The target was the Cd(II)/Pb(II)-responsive transcriptional regulator from Gammaproteobacteria.

Target sequence: MAYKIGEAARRVGCKVETVRYYEQAGLLPEPARSEGNFRLYSESHLEQLRFIRHCRSLDIPLEDIRNLLRLKEAPSQSCTDIDSVVDDQIQRVEKQLESLKQLRKSLVDLRNRCEGGQAINACDIMRELTDCSCHGHPANNNEC

Starting minibinder sequence: GYAGMTFEQMVALLMAAMAAGDFERALAILMAWHAPYLDSDELTEEQREYIAEKYEILDDLIREQRRRRAQ

A model of the two together, with the target as the first chain:
Amino acid sequence: MAYKIGEAARRVGCKVETVRYYEQAGLLPEPARSEGNFRLYSESHLEQLRFIRHCRSLDIPLEDIRNLLRLKEAPSQSCTDIDSVVDDQIQRVEKQLESLKQLRKSLVDLRNRCEGGQAINACDIMRELTDCSCHGHPANNNEC
Amino acid sequence: GYAGMTFEQMVALLMAAMAAGDFERALAILMAWHAPYLDSDELTEEQREYIAEKYEILDDLIREQRRRRAQ
Repeated sequence: MAYKIGEAARRVGCKVETVRYYEQAGLLPEPARSEGNFRLYSESHLEQLRFIRHCRSLDIPLEDIRNLLRLKEAPSQSCTDIDSVVDDQIQRVEKQLESLKQLRKSLVDLRNRCEGGQAINACDIMRELTDCSCHGHPANNNEC
Repeated sequence: GYAGMTFEQMVALLMAAMAAGDFERALAILMAWHAPYLDSDELTEEQREYIAEKYEILDDLIREQRRRRAQ
């Protein structure tokens, strides 16, 4: 069961250049070569690519994926390091959920203010969006 | 970092490093620029083909350079 890079990429659902990136980054073992000097990827390579892809779909950074791959290959390793990677990603997702909750609340408030015919000129959200600065604006706004 | 650099700017830095014989730096430039796009469809077919070709060329050049250094 050996695949050239195009077929390997298709079976996993990623781009050819992404497979090459992972190989160069050391996240994927060097593949065997055919007599024609084409890279041949095994089912083990495809399994590792699928693992990387799943981790990326959870927004796990590549360095954390590298650590997970090392742990997978060292059966005496502690589960504490795996728990830490997952906990960090849970924390990132929870922050995103909170930001979306605040956006939803702001949009609901905006909609409710428009019923009085005064909402556009008095809209705090439009004011905040207009006043947002990404250029070293001080304070804790983090608007950019 | 290479954040905010255009594809054309990355190509210019890549080619300068290759012309200097610094193929490992060229690979690092390519990988750093490519990293944000690994999961996206934002790159054109031409850009994706260029990147794939440069990985092949640099892999060969780096292997040859390391082989000569080991001797």

Every structure and effect reported here came from prediction, not measurement.

Assuming the binder acquired L38I/I51R, the complex was predicted to be much less stable. Binder L38, in a loop, had rested against target T18 and Y21 and made a backbone hydrogen bond to T18, while I51 in helix 3 lay against target E17. Isoleucine branches closer to the backbone than leucine, and arginine adds length and charge. The candidate could not be placed reliably, leaving each mutation's part unknown.

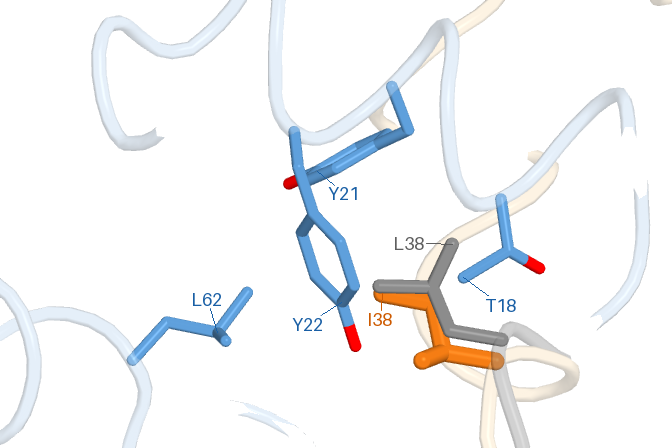
L38I laid onto the earlier pose near target T18, Y21, Y22 and L62, with the old side chain gray, the new one orange and target residues blue. Throughout, dashed lines are the polar contacts of just the one model drawn; the description keeps to bonds found in a majority of the models.

Following L27Q/M31W, the binder was expected to bind far less tightly. In binder helix 2, L27 had touched target Q24, and M31 had spread across Y21, Q24 and A25. The model found no convincing arrangement for this candidate. A polar glutamine or a bulky, rigid tryptophan could each have upset the fit against that target helix.

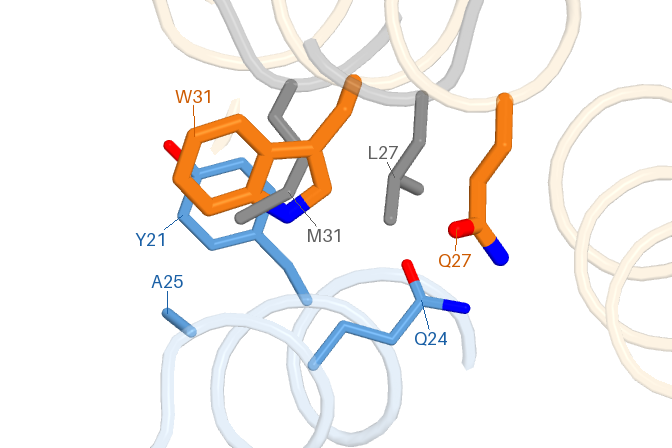
L27Q/M31W beside target Y21, Q24 and A25.

Against the running best, still the starting design, L14M likely won on predicted binding. Position 14 lay in binder helix 1, and neither leucine nor methionine kept a consistent contact with the target. The contacts did not explain the gain, though a subtle change in the binder's own packing was possible. L14M was carried forward.

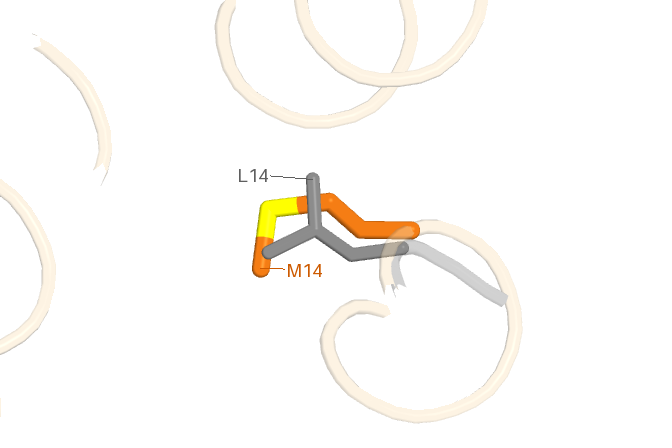
L14M, with no target residue near enough to draw.

With H34Q/Y55F applied, modelled binding was sharply reduced. Binder H34 in helix 2 had lain against target E17 and Y21, and Y55 in helix 3 against R20, Y21 and Q24. The candidate lost a ring at position 34 and a hydroxyl at position 55, and its pose was too uncertain to read. Either loss could have been responsible.

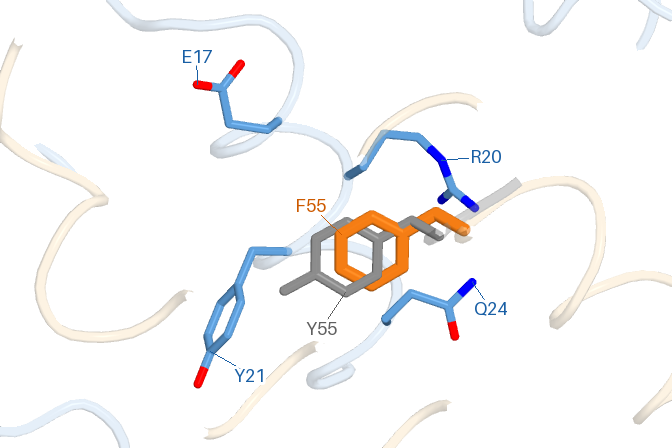
Y55F among target E17, R20, Y21 and Q24.

Checked in silico, L38R/A52M looked like a major downgrade. Binder R38 kept the backbone bond to target T18 and touched Y21, Y22 and L62, but brought its positive charge near target R56. In helix 3, where A52 had met only target E17, methionine also reached V16 and R20. The pose shifted, parting binder R48 from target K15 and binder Y55 from target Y21. Charge repulsion was a plausible contributor, but the two mutations were not separated.

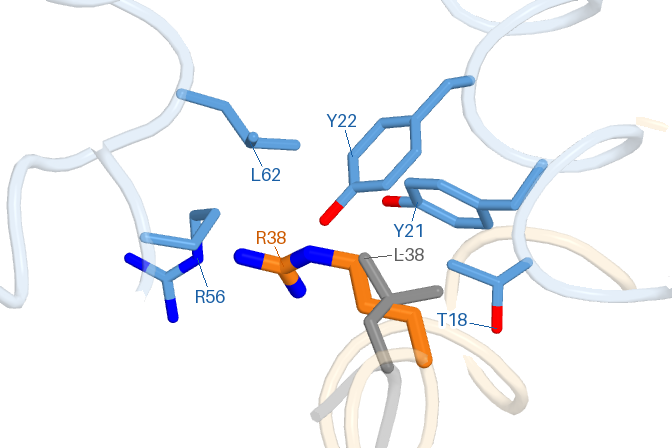
L38R near target T18, Y21, Y22, R56 and L62.

The L38E mutation severely compromised predicted affinity. The glutamate kept the backbone bond to target T18, lay against Y21 and Y22, hydrogen-bonded to Y22 and formed a salt bridge with target R56. However, binder D39 traded R56 for target R53, and binder A35 lost touch with target Y21. Candidates with either charge at position 38 had now fared badly, suggesting that leucine's nonpolar fit was worth more than new polar bonds.

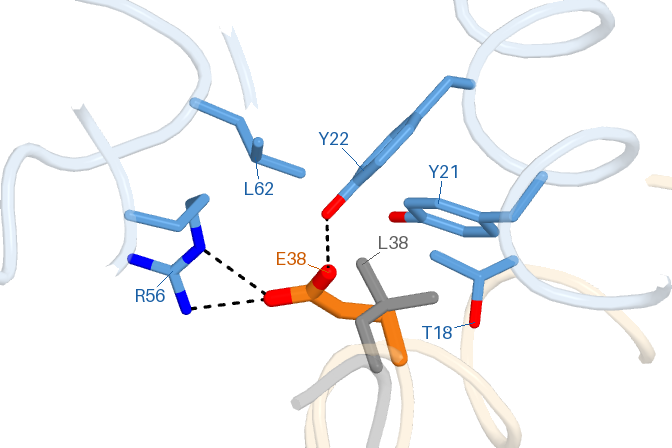
L38E near target T18, Y21, Y22, R56 and L62.

Assuming the binder took on Y55N, the computed complex was far less stable. Tyrosine had covered target R20, Y21 and Q24, whereas the small, polar asparagine held no lasting contact, and the binder adopted a different pose. Since this mutation stood alone, it suggested that the broad ring helped seat helix 3 on the target.

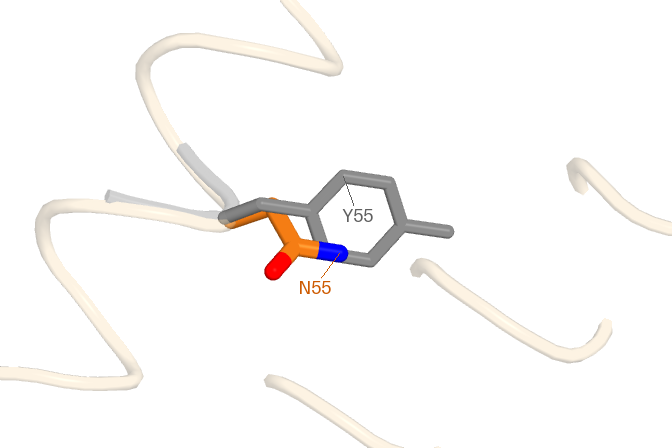
Y55N, with the old binder laid onto the new pose and no target residue close enough to show.

Following L38M/Y55T, the binder was predicted to hold the target much less tightly. Methionine kept position 38 nonpolar but changed the shape offered to target T18 and Y21, while threonine removed the ring that had met R20, Y21 and Q24. No trustworthy pose emerged. The ring's loss might have been enough, so methionine could not be judged separately.

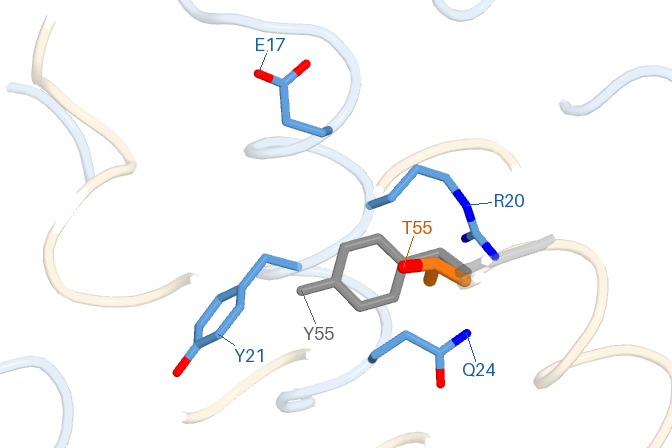
Y55T laid onto the earlier pose beside target E17, R20, Y21 and Q24.

Against the running best, H34V/D41E likely lost heavily on modelled binding. Valine kept the histidine's contact with target Y21 but not with E17. In the binder loop, D41 had formed a salt bridge with target K15, which the longer glutamate only grazed. Binder I51 also came away from target E17. The hold on the K15 and E17 region appeared to loosen, though neither mutation could be singled out.

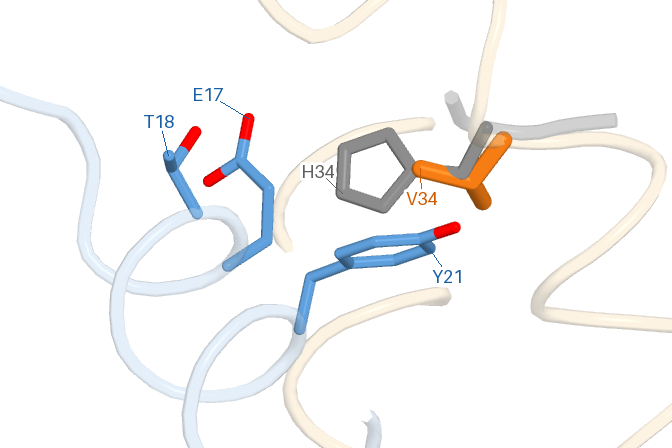
H34V next to target E17, T18 and Y21.

With D39E/E56D applied, predicted binding was enhanced. In the binder loop, E39 kept the aspartate's salt bridge to target R56, lay against that arginine and added a hydrogen bond to target Y22. In helix 3, binder E56 had paired with target R39 in the running best, and the shorter D56 engaged both R39 and R20. Adjusting reach while keeping the negative charge seemed to suit these arginines, although the gain belonged to the pair. Both mutations were carried forward.

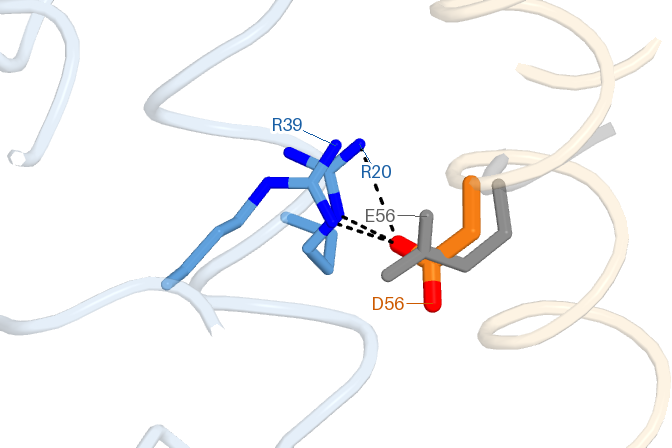
E56D with target R20 and R39.

Checked computationally, Y55S looked like a steep downgrade. Serine preserved the backbone hydrogen bond that binder Y55 made to target R20 and added one to Q24, but gave up the ring's packing against R20, Y21 and Q24. Binder E39 also lost its bond to target Y22. Hydrogen bonding apparently could not replace the surface that tyrosine covered.

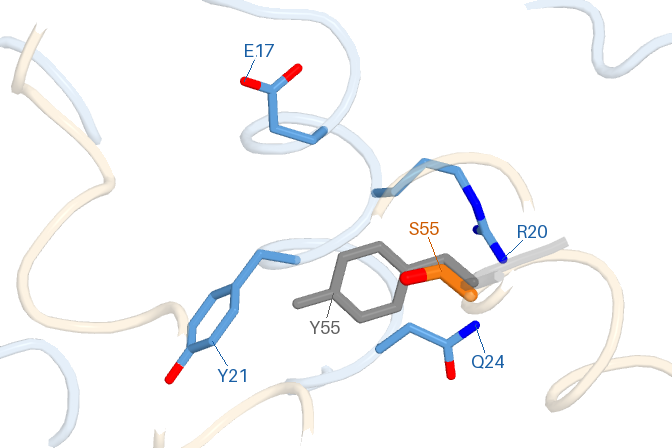
Y55S among target E17, R20, Y21 and Q24.

The M31Q/H34R mutations badly compromised computed affinity. Both binder positions had bordered target Y21, with M31 also touching Q24 and A25, and H34 touching E17. Arginine might in principle have paired with E17, but the candidate yielded no dependable pose. More polar side chains may have suited the face of Y21 poorly, though their separate effects were unknown.

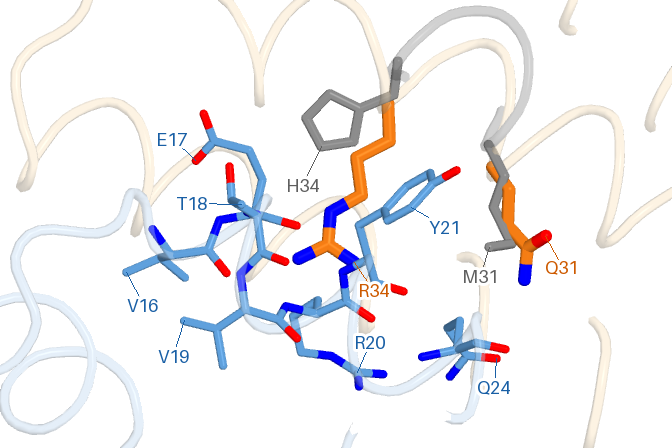
M31Q/H34R laid onto the earlier pose along target V16, E17, T18, V19, R20, Y21 and Q24.

Assuming the binder acquired A52D, the complex was expected to be about as stable as before. Alanine had touched target E17, whereas aspartate leaned against target R20 and formed a salt bridge with it. Binder D56 gained packing against R20, as did binder R63 against target E30. Meanwhile, binder Y55 lost its backbone bond to R20 and binder D59 its salt bridge there. The new acid seemed mainly to redistribute the interactions of an arginine already engaged, and it was not kept.

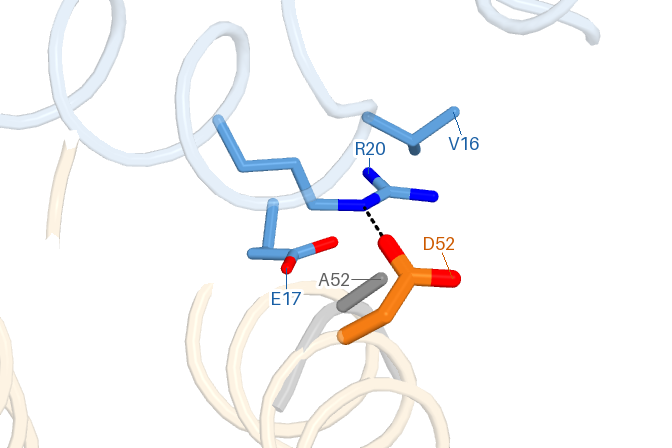
A52D near target V16, E17 and R20.

Following Y55R/R63V, the binder was modelled as binding less tightly. The pose changed, and R55 sat near the like-charged target K15 instead of covering R20, Y21 and Q24. Further along helix 3, valine gave up the salt bridge between binder R63 and target E30. The loss was milder than in earlier candidates lacking Y55 and was consistent with a need for the ring, but R63V could also have influenced it.

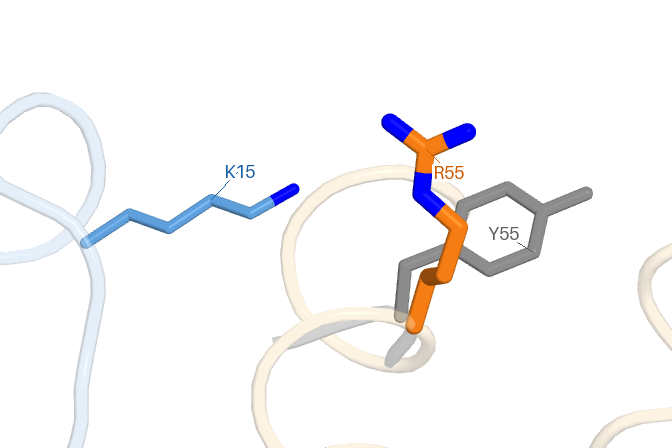
Y55R near target K15, with the old binder laid onto the new pose.

Against the running best, A52L likely tied on predicted binding. Leucine exchanged alanine's contact with target E17 for contacts with V16 and R20, while binder I51 lost E17 and binder E39 lost its hydrogen bond to target Y22. Position 52 had now accepted both an acid and a larger nonpolar residue without benefit, which suggested a tolerant site. Alanine stayed.

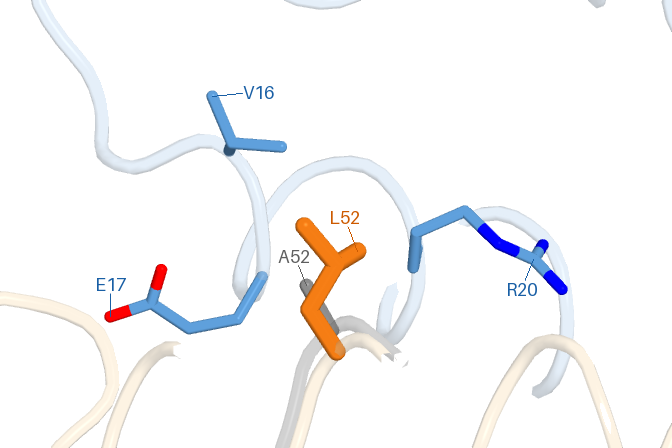
A52L near target V16, E17 and R20.

With I57E/R63H applied, binding was predicted to be enhanced. Position 57 in binder helix 3 had no persistent target contact as isoleucine or glutamate, and H63 abandoned the arginine's salt bridge to target E30 without replacing it. The contacts therefore did not account for the gain. A more negative binder might have complemented this arginine-rich site, but that remained a guess. Both mutations entered the running best.

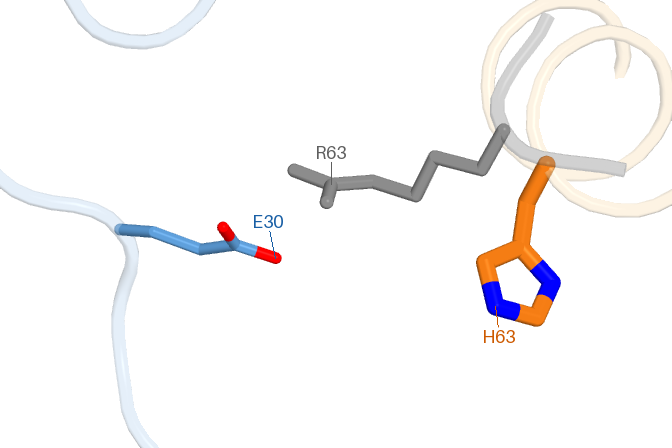
R63H near target E30.

Checked in silico, F23Y/H63R looked like a wash. Position 23 in binder helix 2 made no regular target contact with either ring, while R63 restored the salt bridge to target E30. Recovering that bridge brought no evident benefit, suggesting it mattered little, unless F23Y masked its effect. The running best kept F23 and H63.

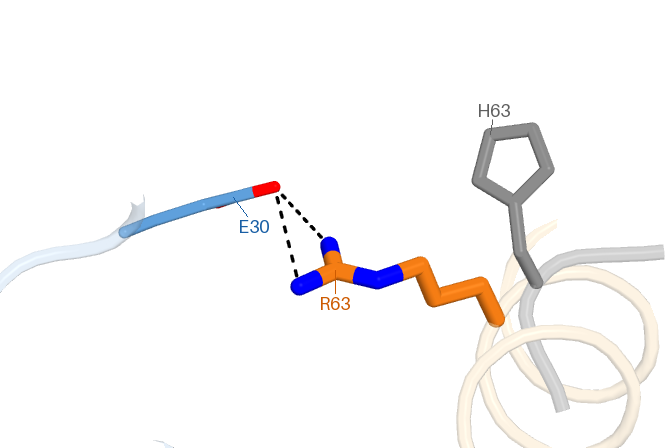
H63R near target E30.

The L38F/Y55T mutations greatly compromised predicted affinity. Phenylalanine put a larger, flat side chain where leucine had fitted against target T18 and Y21, and threonine removed the ring that lay against target R20 and Y21. The binder's placement was unreliable, as it had been with L38M/Y55T. Because both candidates carried Y55T, neither showed whether another nonpolar residue could serve at position 38.

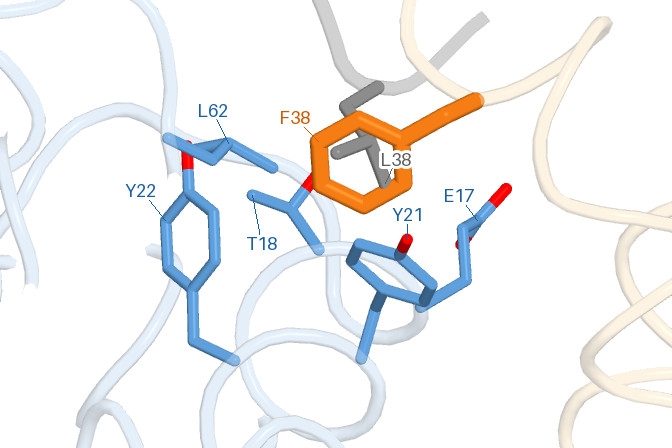
L38F near target E17, T18, Y21, Y22 and L62.

Assuming the binder took on I62V, the modelled complex was roughly as stable as before. The mutation trimmed one carbon from a helix 3 side chain, and neither version stayed in contact with the target. A small change outside the interface plausibly left little to gain or lose, and isoleucine was retained.

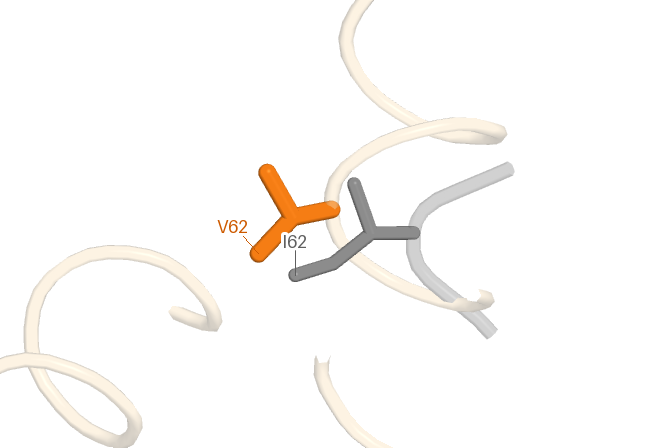
I62V, with no target residue within drawing range.

The best design overall carried L14M/D39E/E56D/I57E/R63H. Its interface was modelled with confidence, and its predicted binding was far better than that of the starting design.

Final sequence: GYAGMTFEQMVALMMAAMAAGDFERALAILMAWHAPYLESDELTEEQREYIAEKYDELDDLIHEQRRRRAQ

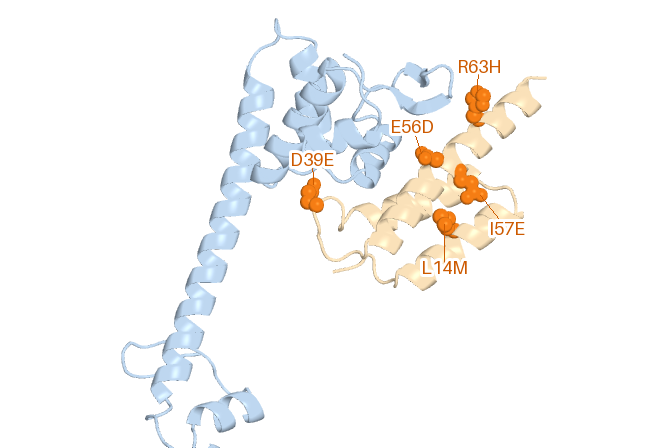
The whole final complex, with the target pale blue, the binder pale orange and side chains that differ from the start as orange spheres.

The predictions favored a binder that surrounded target Y21 with nonpolar and ring-bearing side chains: M31, H34, A35, L38 and Y55. The clearest preferences were for a large aromatic residue at binder position 55, where only tyrosine was seen to serve, and leucine at position 38, whose backbone also bonded to target T18. Support for keeping binder L27, M31, H34 and I51 was less direct, because each was changed only alongside another residue.

Around that center, the predictions favored acids facing the target's positive residues. Binder E39 paired with target R56, binder D41 with target K15, binder D56 with target R20 and R39, and binder D59 with target R20, R33 and R39. Length seemed to matter as well as charge, with glutamate at binder position 39 and aspartate at 56 favored as a pair. Binder positions 52 and 62 tolerated change, the salt bridge to target E30 appeared dispensable, and some gains came from mutations with no direct target contact.

The predictions argued against small polar residues at binder position 55, charged residues at position 38, and positive charges placed near target K15 or R56. New hydrogen bonds and salt bridges did not compensate in any candidate that disturbed the packing around target Y21.